The site on this DUF2288 family protein from Gammaproteobacteria posed a problem of mixed chemistry. Its largely helical surface set leucines and valines among acidic and polar side chains, so a binder had to cover nonpolar patches while accommodating the charges and hydrogen-bonding groups beside them.

The target sequence: MTDDLSQLIAEEKAKILAQTALIDWPALEKFYAQGKIILVDQSVNLVDVAYHLTLNNDDVIEQLISAELLTREFNPQAKRWHETQQQVWCVVIKPWVLVQATKD

The starting binder, a nanobody: EVQLQESGGGLVQAGGSLRLSCAASGSTFLIDLQGWYRQAPGKQREVVAVIFSDGSAGYVDSVKGRFTISRDNAKNTVYLQMNSLKPEDTAVYYCNVNFAIPGRPSEWGKGTLVTVSS

The predicted pose of the binder on its target:
């Protein structure tokens, strides 16, 4: 389409990337207990998922949940992260806190 | 505006394979998330697989390991390779595209019938 629209999308994703930080999981556990955390599968780009959340498109979110790319209840994983003091990638897209396991 | 054309459906025996294609035309450069849905008789439409423009993909649990979604961005075409087909995979399969633009509604194909006989 136009260079302006493509550039705008890239700039929004760059803002999200700049707000993405590596955080120790115990610091996020209270938000998990409050139901505010969304786990993003390692197979997809966290920034791309976060961008789609900013569009407030319910169809995309439902697609990603149904395709098991987004999860809200992950107790076994959260227990493992507590035990290992895991660091995770984190970005806030209000009201949600998106997290993704690190690749090492 | 985007138009979608599905192909590749048909009748196949259980254990067989089919490859579905969905070709997109029109203003396609802003298509980001594409997917395949299916609707069996008397059931609601459900997601089968989704794929982002960078090729990363997700699947419903019932098809993991058997189905593979892929895309050819140069041809604006998304594919669904369906292996080890089962009678419960019988459905009309629909292609869906979503855009990286706020407020732009998704677009749907007309569907292609897949029938898996026992």
């Amino acid at each position: 389409m136009t260079d302006d629209l493509s550039q705008l999308i890239a700039e929004e994703k760059a803002k999200i990337l700049a707000q993405t930080a590596l955080i120790d999981w115990p610091a996020l556990e209270k938000f998990y207990a409050q139901g505010k955390i969304i786990l993003v599968d390692q197979s997809v780009n966290l920034v791309d998922v976060a961008y789609h959340l900013t569009l407030n498109n319910d169809d995309v979110i439902e697609q990603l949940i149904s395709a098991e790319l987004l999860t809200r209840e992950f107790n076994p994983q959260a227990k493992r992260w507590h035990e290992t003091q895991q660091q995770v990638w984190c970005v806030v897209i209000k009201p949600w806190v998106l997290v993704q396991a690190t690749k090492d | 505006e985007v138009q979608l054309q599905e192909s590749g459906g048909g009748l196949v025996q259980a254990g067989g394979s089919l490859r579905l294609s969905c070709a997109a035309s029109g203003s396609t450069f802003l298509i980001d998330l594409q997917g395949w849905y299916r609707q069996a008789p008397g059931k609601q439409r459900e997601v089968v697989a989704v794929i982002f423009s960078d090729g990363s993909a997700g699947y419903v649990d019932s098809v993991k390991g058997r189905f593979t979604i892929s895309r050819d961005n140069a041809k604006n075409t998304v594919y669904l390779q369906m292996n080890s087909l089962k009678p419960e995979d019988t459905a009309v399969y629909y292609c869906n595209v979503n855009f990286a633009i706020p407020g732009r509604p998704s677009e749907w194909g007309k569907g292609t019938l897949v029938t898996v006989s026992s």

All structures, and every rise or fall in binding, were computed predictions that no measurement checked. Residues were numbered sequentially along each chain, without an antibody numbering scheme. Every swap was made in the binder, on the best design so far, called the template.

At the outset, the binder's CDR1 lay against target L5, H52 and L64, its CDR2 against target V44, V49, L64 and A67, and its CDR3 against target Y51, L55 and Q63. The framework also took part, with Y37 hydrogen-bonded to target Q63 and K64 salt-bridged to target E68.

The first design combined L30M, F52P and A100L. Binder L30 had rested on target L5, F52 had covered target V44, V49 and L64, and the A100 backbone had hydrogen-bonded to target Y51. The predicted outcome for engagement of the target was a loss. No reliable pose emerged. Trading a broad aromatic ring for proline was a plausible cause, though the swaps could not be separated.

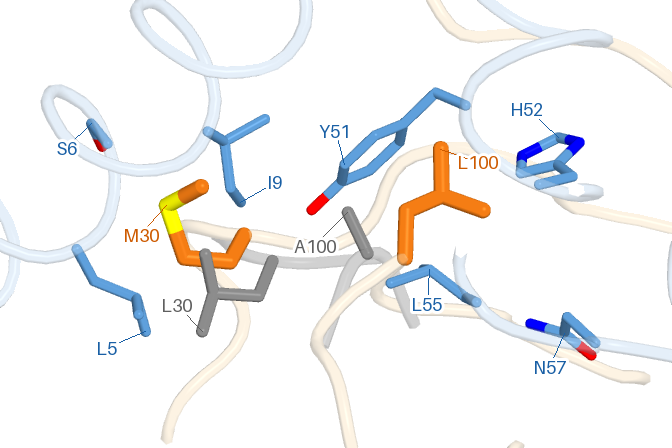
A100L and L30M near target L5, Y51 and L55, with old side chains gray, new ones orange and target residues blue. Throughout, dashed lines are the polar contacts of just the one model drawn; the discussion ignores those that don't recur across predictions.

I101V shortened a CDR3 side chain that only grazed target L55. The takeaway was that predicted binding held steady. Valine brushed target I9 and L55, suggesting that the missing carbon had contributed little. The swap was not kept.

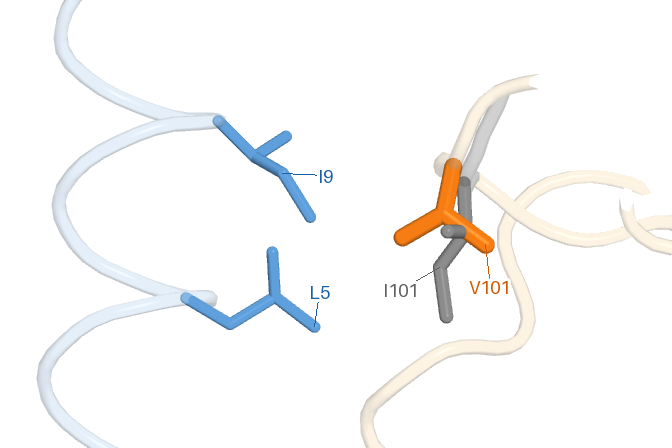
I101V with target L5 and I9.

L33F put an aromatic ring in CDR1 where leucine had nestled against target L64. Carrying it, the binder was expected to attach less firmly. Its placement became uncertain, perhaps because the rigid ring did not fit the space that leucine filled.

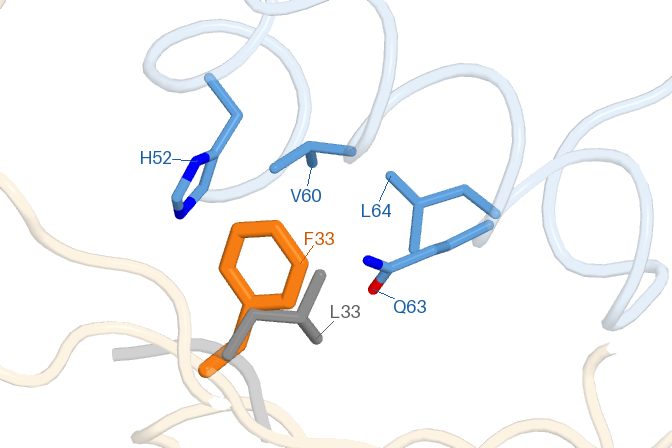
L33F laid onto the earlier pose, with target H52, V60 and L64.

Y59W enlarged a CDR2 residue whose backbone hydrogen-bonded to the backbone of target A67. In the model, the variant seemed to bind less strongly than the template. It had no dependable pose. Tryptophan offers the same backbone groups, so that contact alone did not explain the loss.

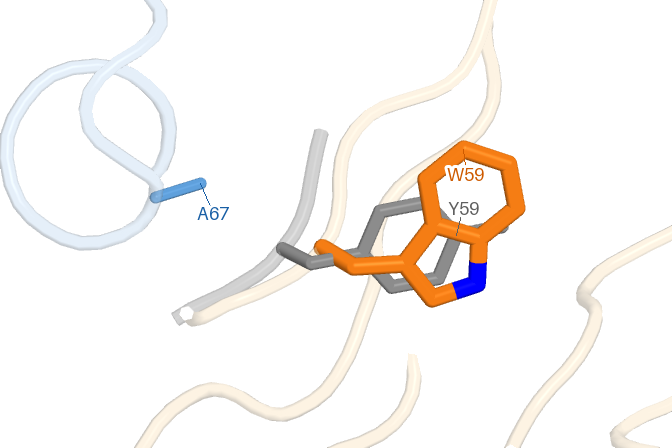
Y59W with target A67.

S27A and L33Y came together in CDR1, where S27 had no lasting contact and L33 lay on target L64. The computed outcome for engagement was a loss, with no settled binding mode. Tyrosine may have shared phenylalanine's poor fit, although an effect of S27A was not excluded.

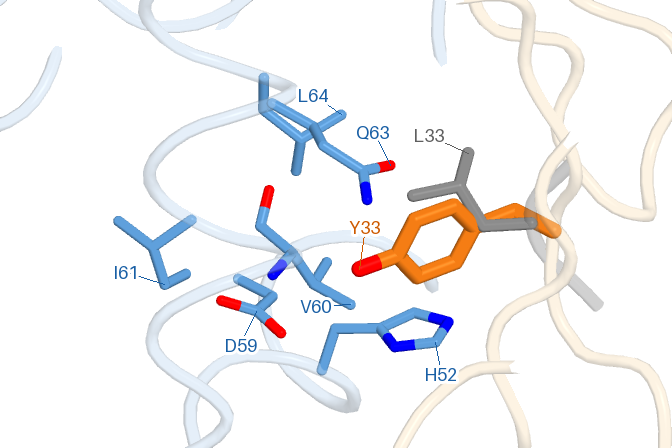
L33Y laid onto the earlier pose, with target H52, Q63 and L64.

D54H replaced a CDR2 aspartate that sat close to another acid, target D48. Here, predicted binding improved. Histidine touched target D48 only lightly, so the gain probably came from relieving repulsion between negative charges. This design became the template.

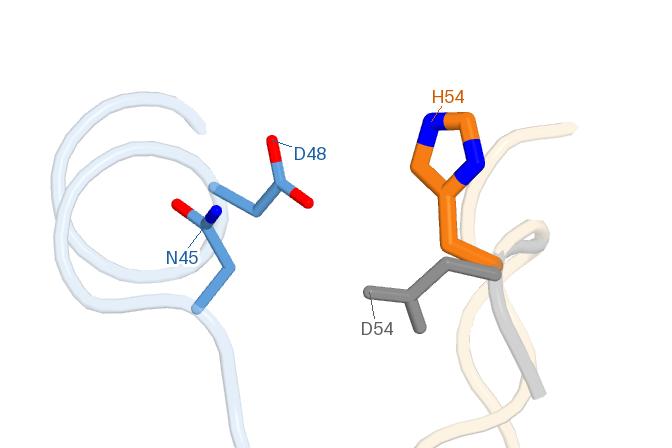
D54H with target N45 and D48.

The next design carried L33A, S56K and G58F. Binder L33 had leaned on target L64, S56 had hydrogen-bonded to the backbone of target S43 and touched target V44, and G58 had skimmed target A67 and L69. With these swaps, the binder was predicted to attach far less firmly. It could not be placed reliably. Lost packing at 33 or added bulk in CDR2 could each have been responsible.

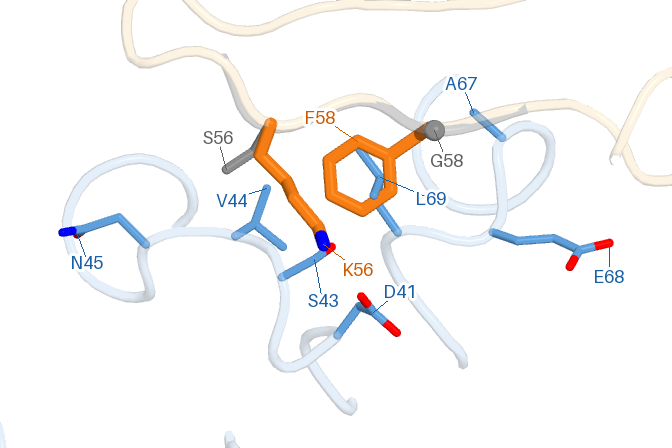
S56K and G58F laid onto the earlier pose, with target S43, V44, A67 and L69.

A57T and Y59V introduced beta-branched side chains into CDR2. Binder A57 had lightly touched target S43 and L69, while Y59 made the backbone bond to target A67. This variant appeared, by prediction, to bind far less strongly than the template. No trustworthy pose remained, possibly because the swaps disturbed the stretch of chain presenting that bond.

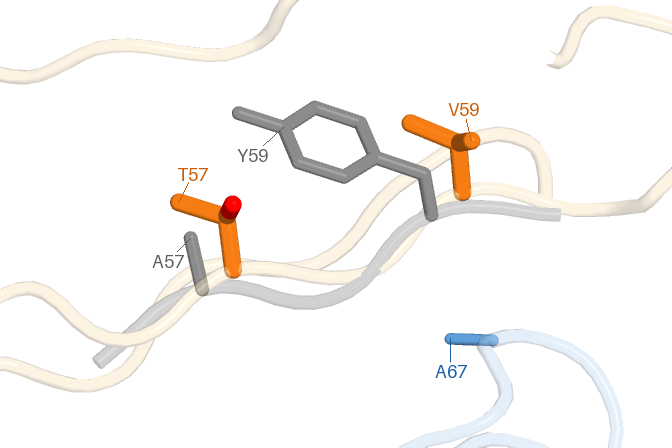
Y59V and A57T with target A67.

L33Y, Y59S and F99M altered the packing residue at target L64, the backbone partner of target A67, and a CDR3 ring that brushed target H52 and L55. The modelled outcome for engagement was a large loss. The complex was poorly defined. Positions 33 and 59 had both proved sensitive already, so little could be learned about F99M.

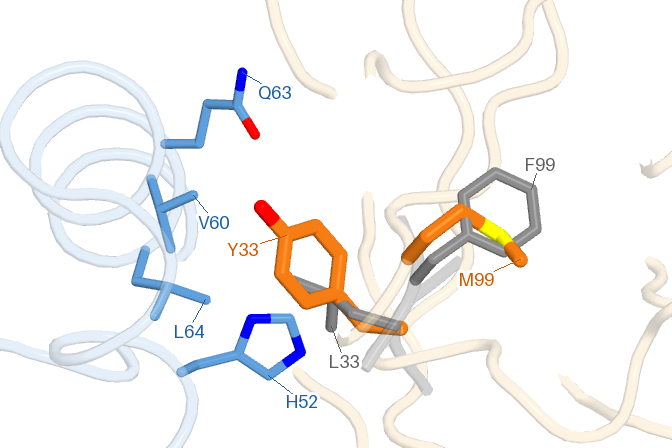
L33Y and F99M laid onto the earlier pose, with target H52, Q63 and L64.

A57T was then made alone, at the alanine bordering target S43 and L69. The takeaway was that predicted binding deteriorated. The pose was uncertain, and alanine's faint contacts gave no clear reason. The loss was smaller than with Y59V included, implying that the valine had added a cost of its own.

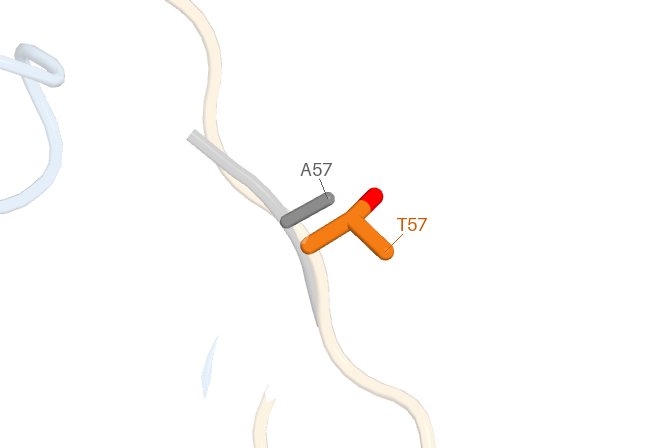
A57T, with no target residue close enough to be drawn.

L30Y and L33S replaced the CDR1 leucines that sat on target L5 and L64, respectively. Carrying both, the binder was expected to attach much less firmly. No convincing arrangement was found. Both swaps traded an aliphatic side chain for one bearing a hydroxyl, which may have suited these nonpolar partners poorly.

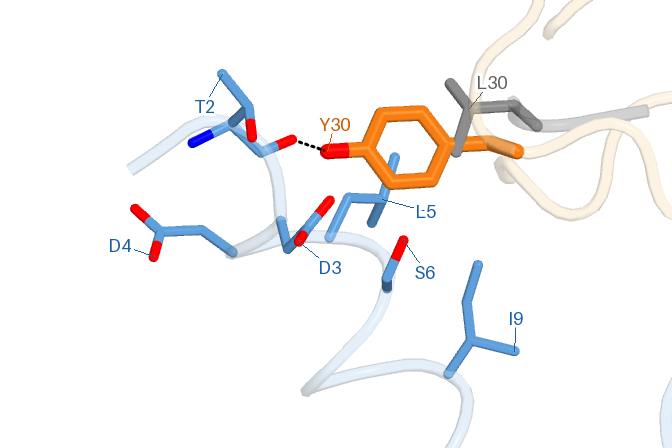
L30Y with target T2, L5, S6 and I9.

F29S, S56G and P102R spanned all three CDRs. Binder F29 had rested on target T2, S56 had engaged target S43 and V44, and P102 had lain against target L55. The variant seemed in the model to bind more strongly than the template. S29 and G56 kept only faint contact, whereas R102 retained the packing on target L55 and hydrogen-bonded to the backbone of target T54. Arginine's long stem and polar tip offered a plausible explanation, but no swap was isolated. All three entered the template.

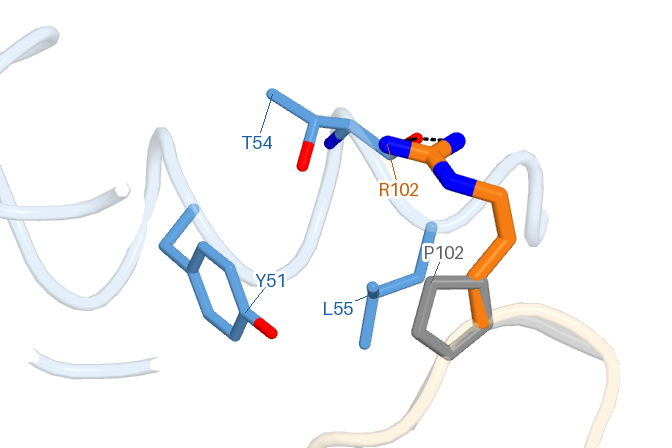
P102R with target Y51, T54 and L55.

F52I removed the CDR2 ring that spanned target V44, V49 and L64. The predicted outcome for engagement was a large loss. Of those partners, isoleucine held only target V44. Being hydrophobic was evidently not enough, and the patch seemed to need the breadth of the ring, consistent with the earlier design containing proline.

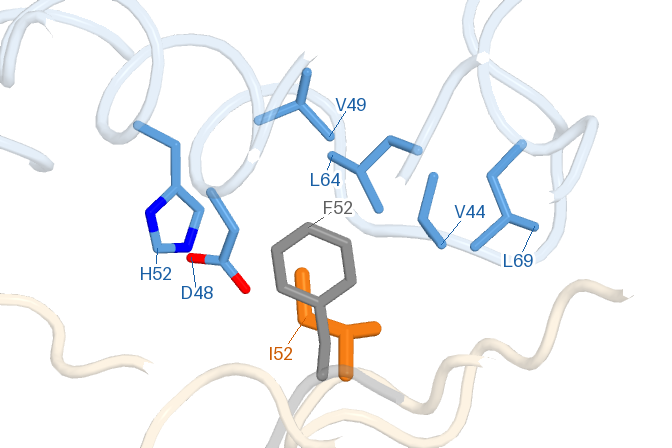
F52I with target V44, V49 and L64.

D32N and V50I came next. In this template, binder D32 only just reached target H52, and V50 made glancing contact with target L64, A67 and L69. Binding deteriorated in the prediction. Yet N32 hydrogen-bonded to and pressed against target H52, and I50 packed against target Q63, L64, A67 and L69. These richer contacts did not explain the loss; crowding at 50 or the missing charge at 32 were both possible.

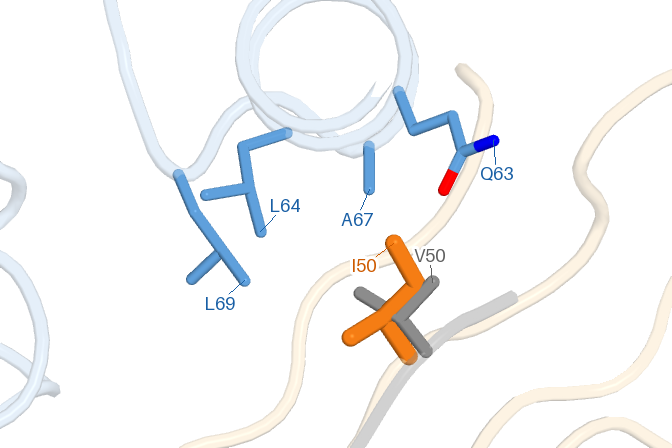
V50I with target Q63, L64, A67 and L69.

I101V was tried on the current template, where the isoleucine skimmed target L5 and L55. Carrying it, the binder was predicted to attach with about equal firmness. Valine again grazed target I9 and L55, so either side chain seemed adequate at this loose contact. The template stayed as it was.

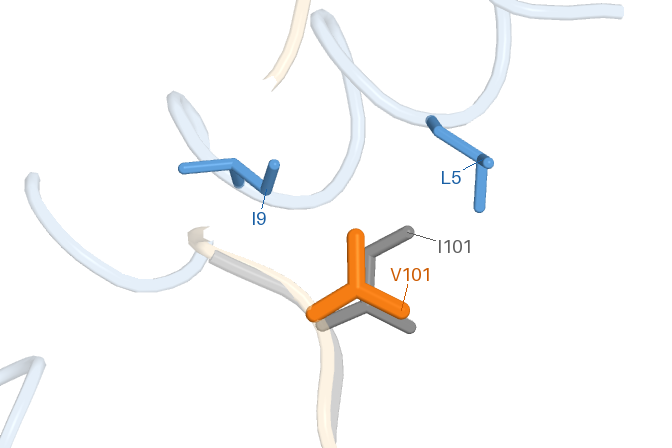
I101V with target L5 and I9.

H54G was then paired with I101V. The histidine had lightly touched target K13 and D48, and the isoleucine target L5 and L55. This variant was computed to bind more strongly than the template. G54 remained just within reach of target D48, V101 brushed target L55, and binder N98 gained packing on target H52. Since I101V alone had been neutral, H54G was the likelier cause. Glycine, like histidine, avoided a negative charge beside target D48, and may also have let the loop settle more easily. Both swaps were kept.

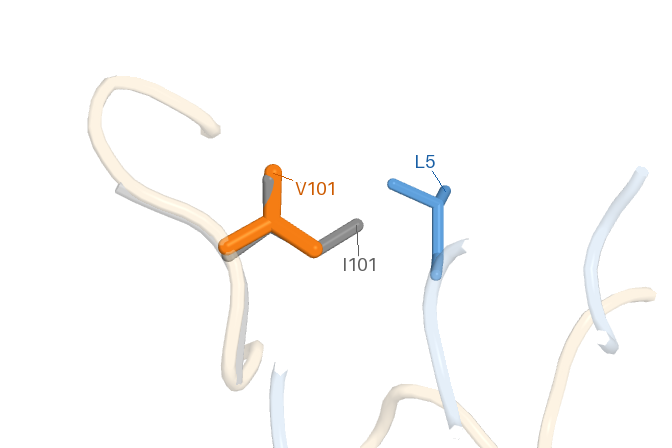
I101V with target L5.

F99S exchanged a CDR3 ring with only marginal contact to target L55 for a small polar side chain. The predicted outcome for engagement was an improvement. Serine itself merely grazed target H52 and L55, but contacts shifted elsewhere. Binder L30 gained packing on target S6, and D32 formed a salt bridge with target K13 while also nearing the like charge of target D48. Binder F52 lost packing on target H52 and L69, as did N98 on target H52. Removing the ring may have let the binder reseat itself. This design became the template.

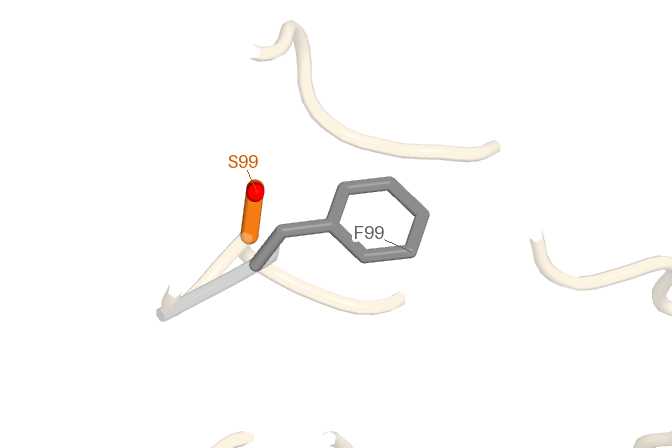
F99S, with no target residue near enough to be drawn.

L33D put an acid in place of the leucine, which now lay against target H52. The takeaway was that predicted binding deteriorated sharply. No credible pose resulted, probably because a short, charged side chain could not replace leucine's nonpolar packing and would be costly to bury.

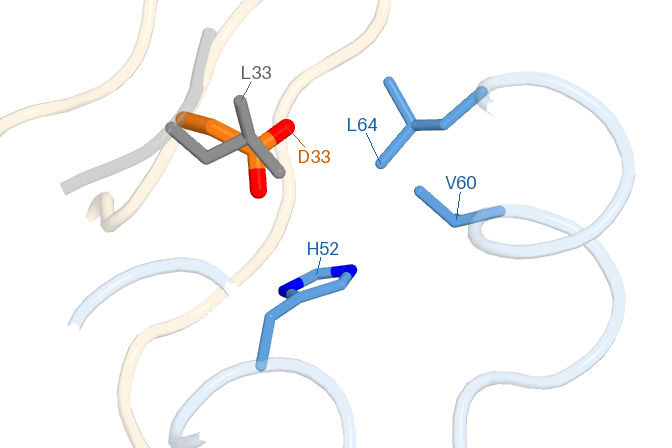
L33D with target H52, V60 and L64.

L33K and G58D placed charges at the leucine against target H52 and the glycine bordering target A67 and L69. With this pair, the binder was expected to attach far less firmly. Its position was unresolved. Either swap could have contributed, though the result fitted a need for a medium-sized nonpolar residue at 33.

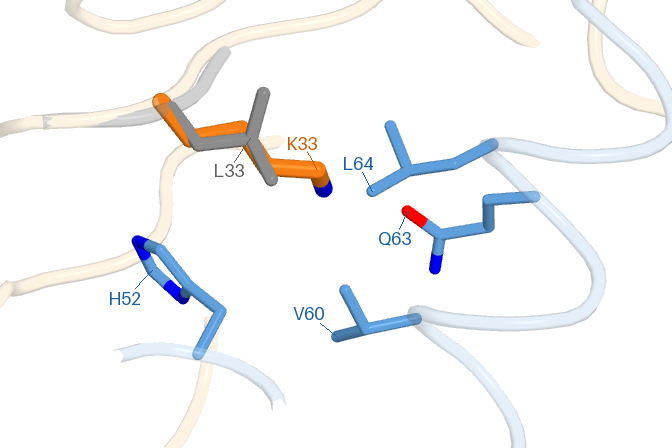
L33K laid onto the earlier pose, with target H52, V60 and L64.

The best design overall was the template reached with F99S. It differed from the start by F29S, D54G, S56G, F99S, I101V and P102R, had a confidently modelled interface, and was predicted to bind far better.

Its sequence: EVQLQESGGGLVQAGGSLRLSCAASGSTSLIDLQGWYRQAPGKQREVVAVIFSGGGAGYVDSVKGRFTISRDNAKNTVYLQMNSLKPEDTAVYYCNVNSAVRGRPSEWGKGTLVTVSS

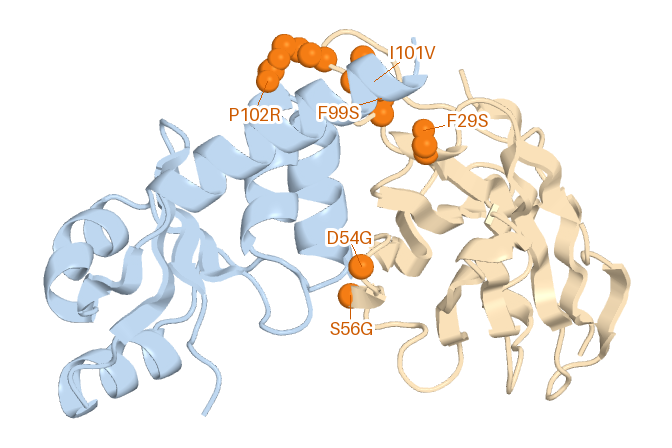
The final complex, with the target pale blue, the binder pale orange and side chains that differ from the start as orange spheres.

For this target, the predictions favored a nonpolar core built on binder F52, a broad ring over target V44, V49 and L64, and L33, a medium aliphatic side chain against target H52. Binder L30 covered target L5, with V101 alongside. Around these lay polar anchors: binder Y37 and N98 to target Q63, the Y59 and A100 backbones to target A67 and Y51, and salt bridges from D32 to target K13 and K64 to target E68. Binder R102 ended up salt-bridged to target E12, hydrogen-bonded to target T54 and packed on target L55. Of these anchors, only Y59 was replaced alone, and tyrosine was preferred to tryptophan.

The predictions also favored small residues at binder positions 54, 57 and 99, and the best design had glycines at 56 and 58, neither tested separately. They argued against an acid at 54 beside target D48, a ring or a charge at 33, and a smaller side chain at 52. Extra contacts alone did not ensure a predicted gain, and some of the gains came from taking a charge or bulk away.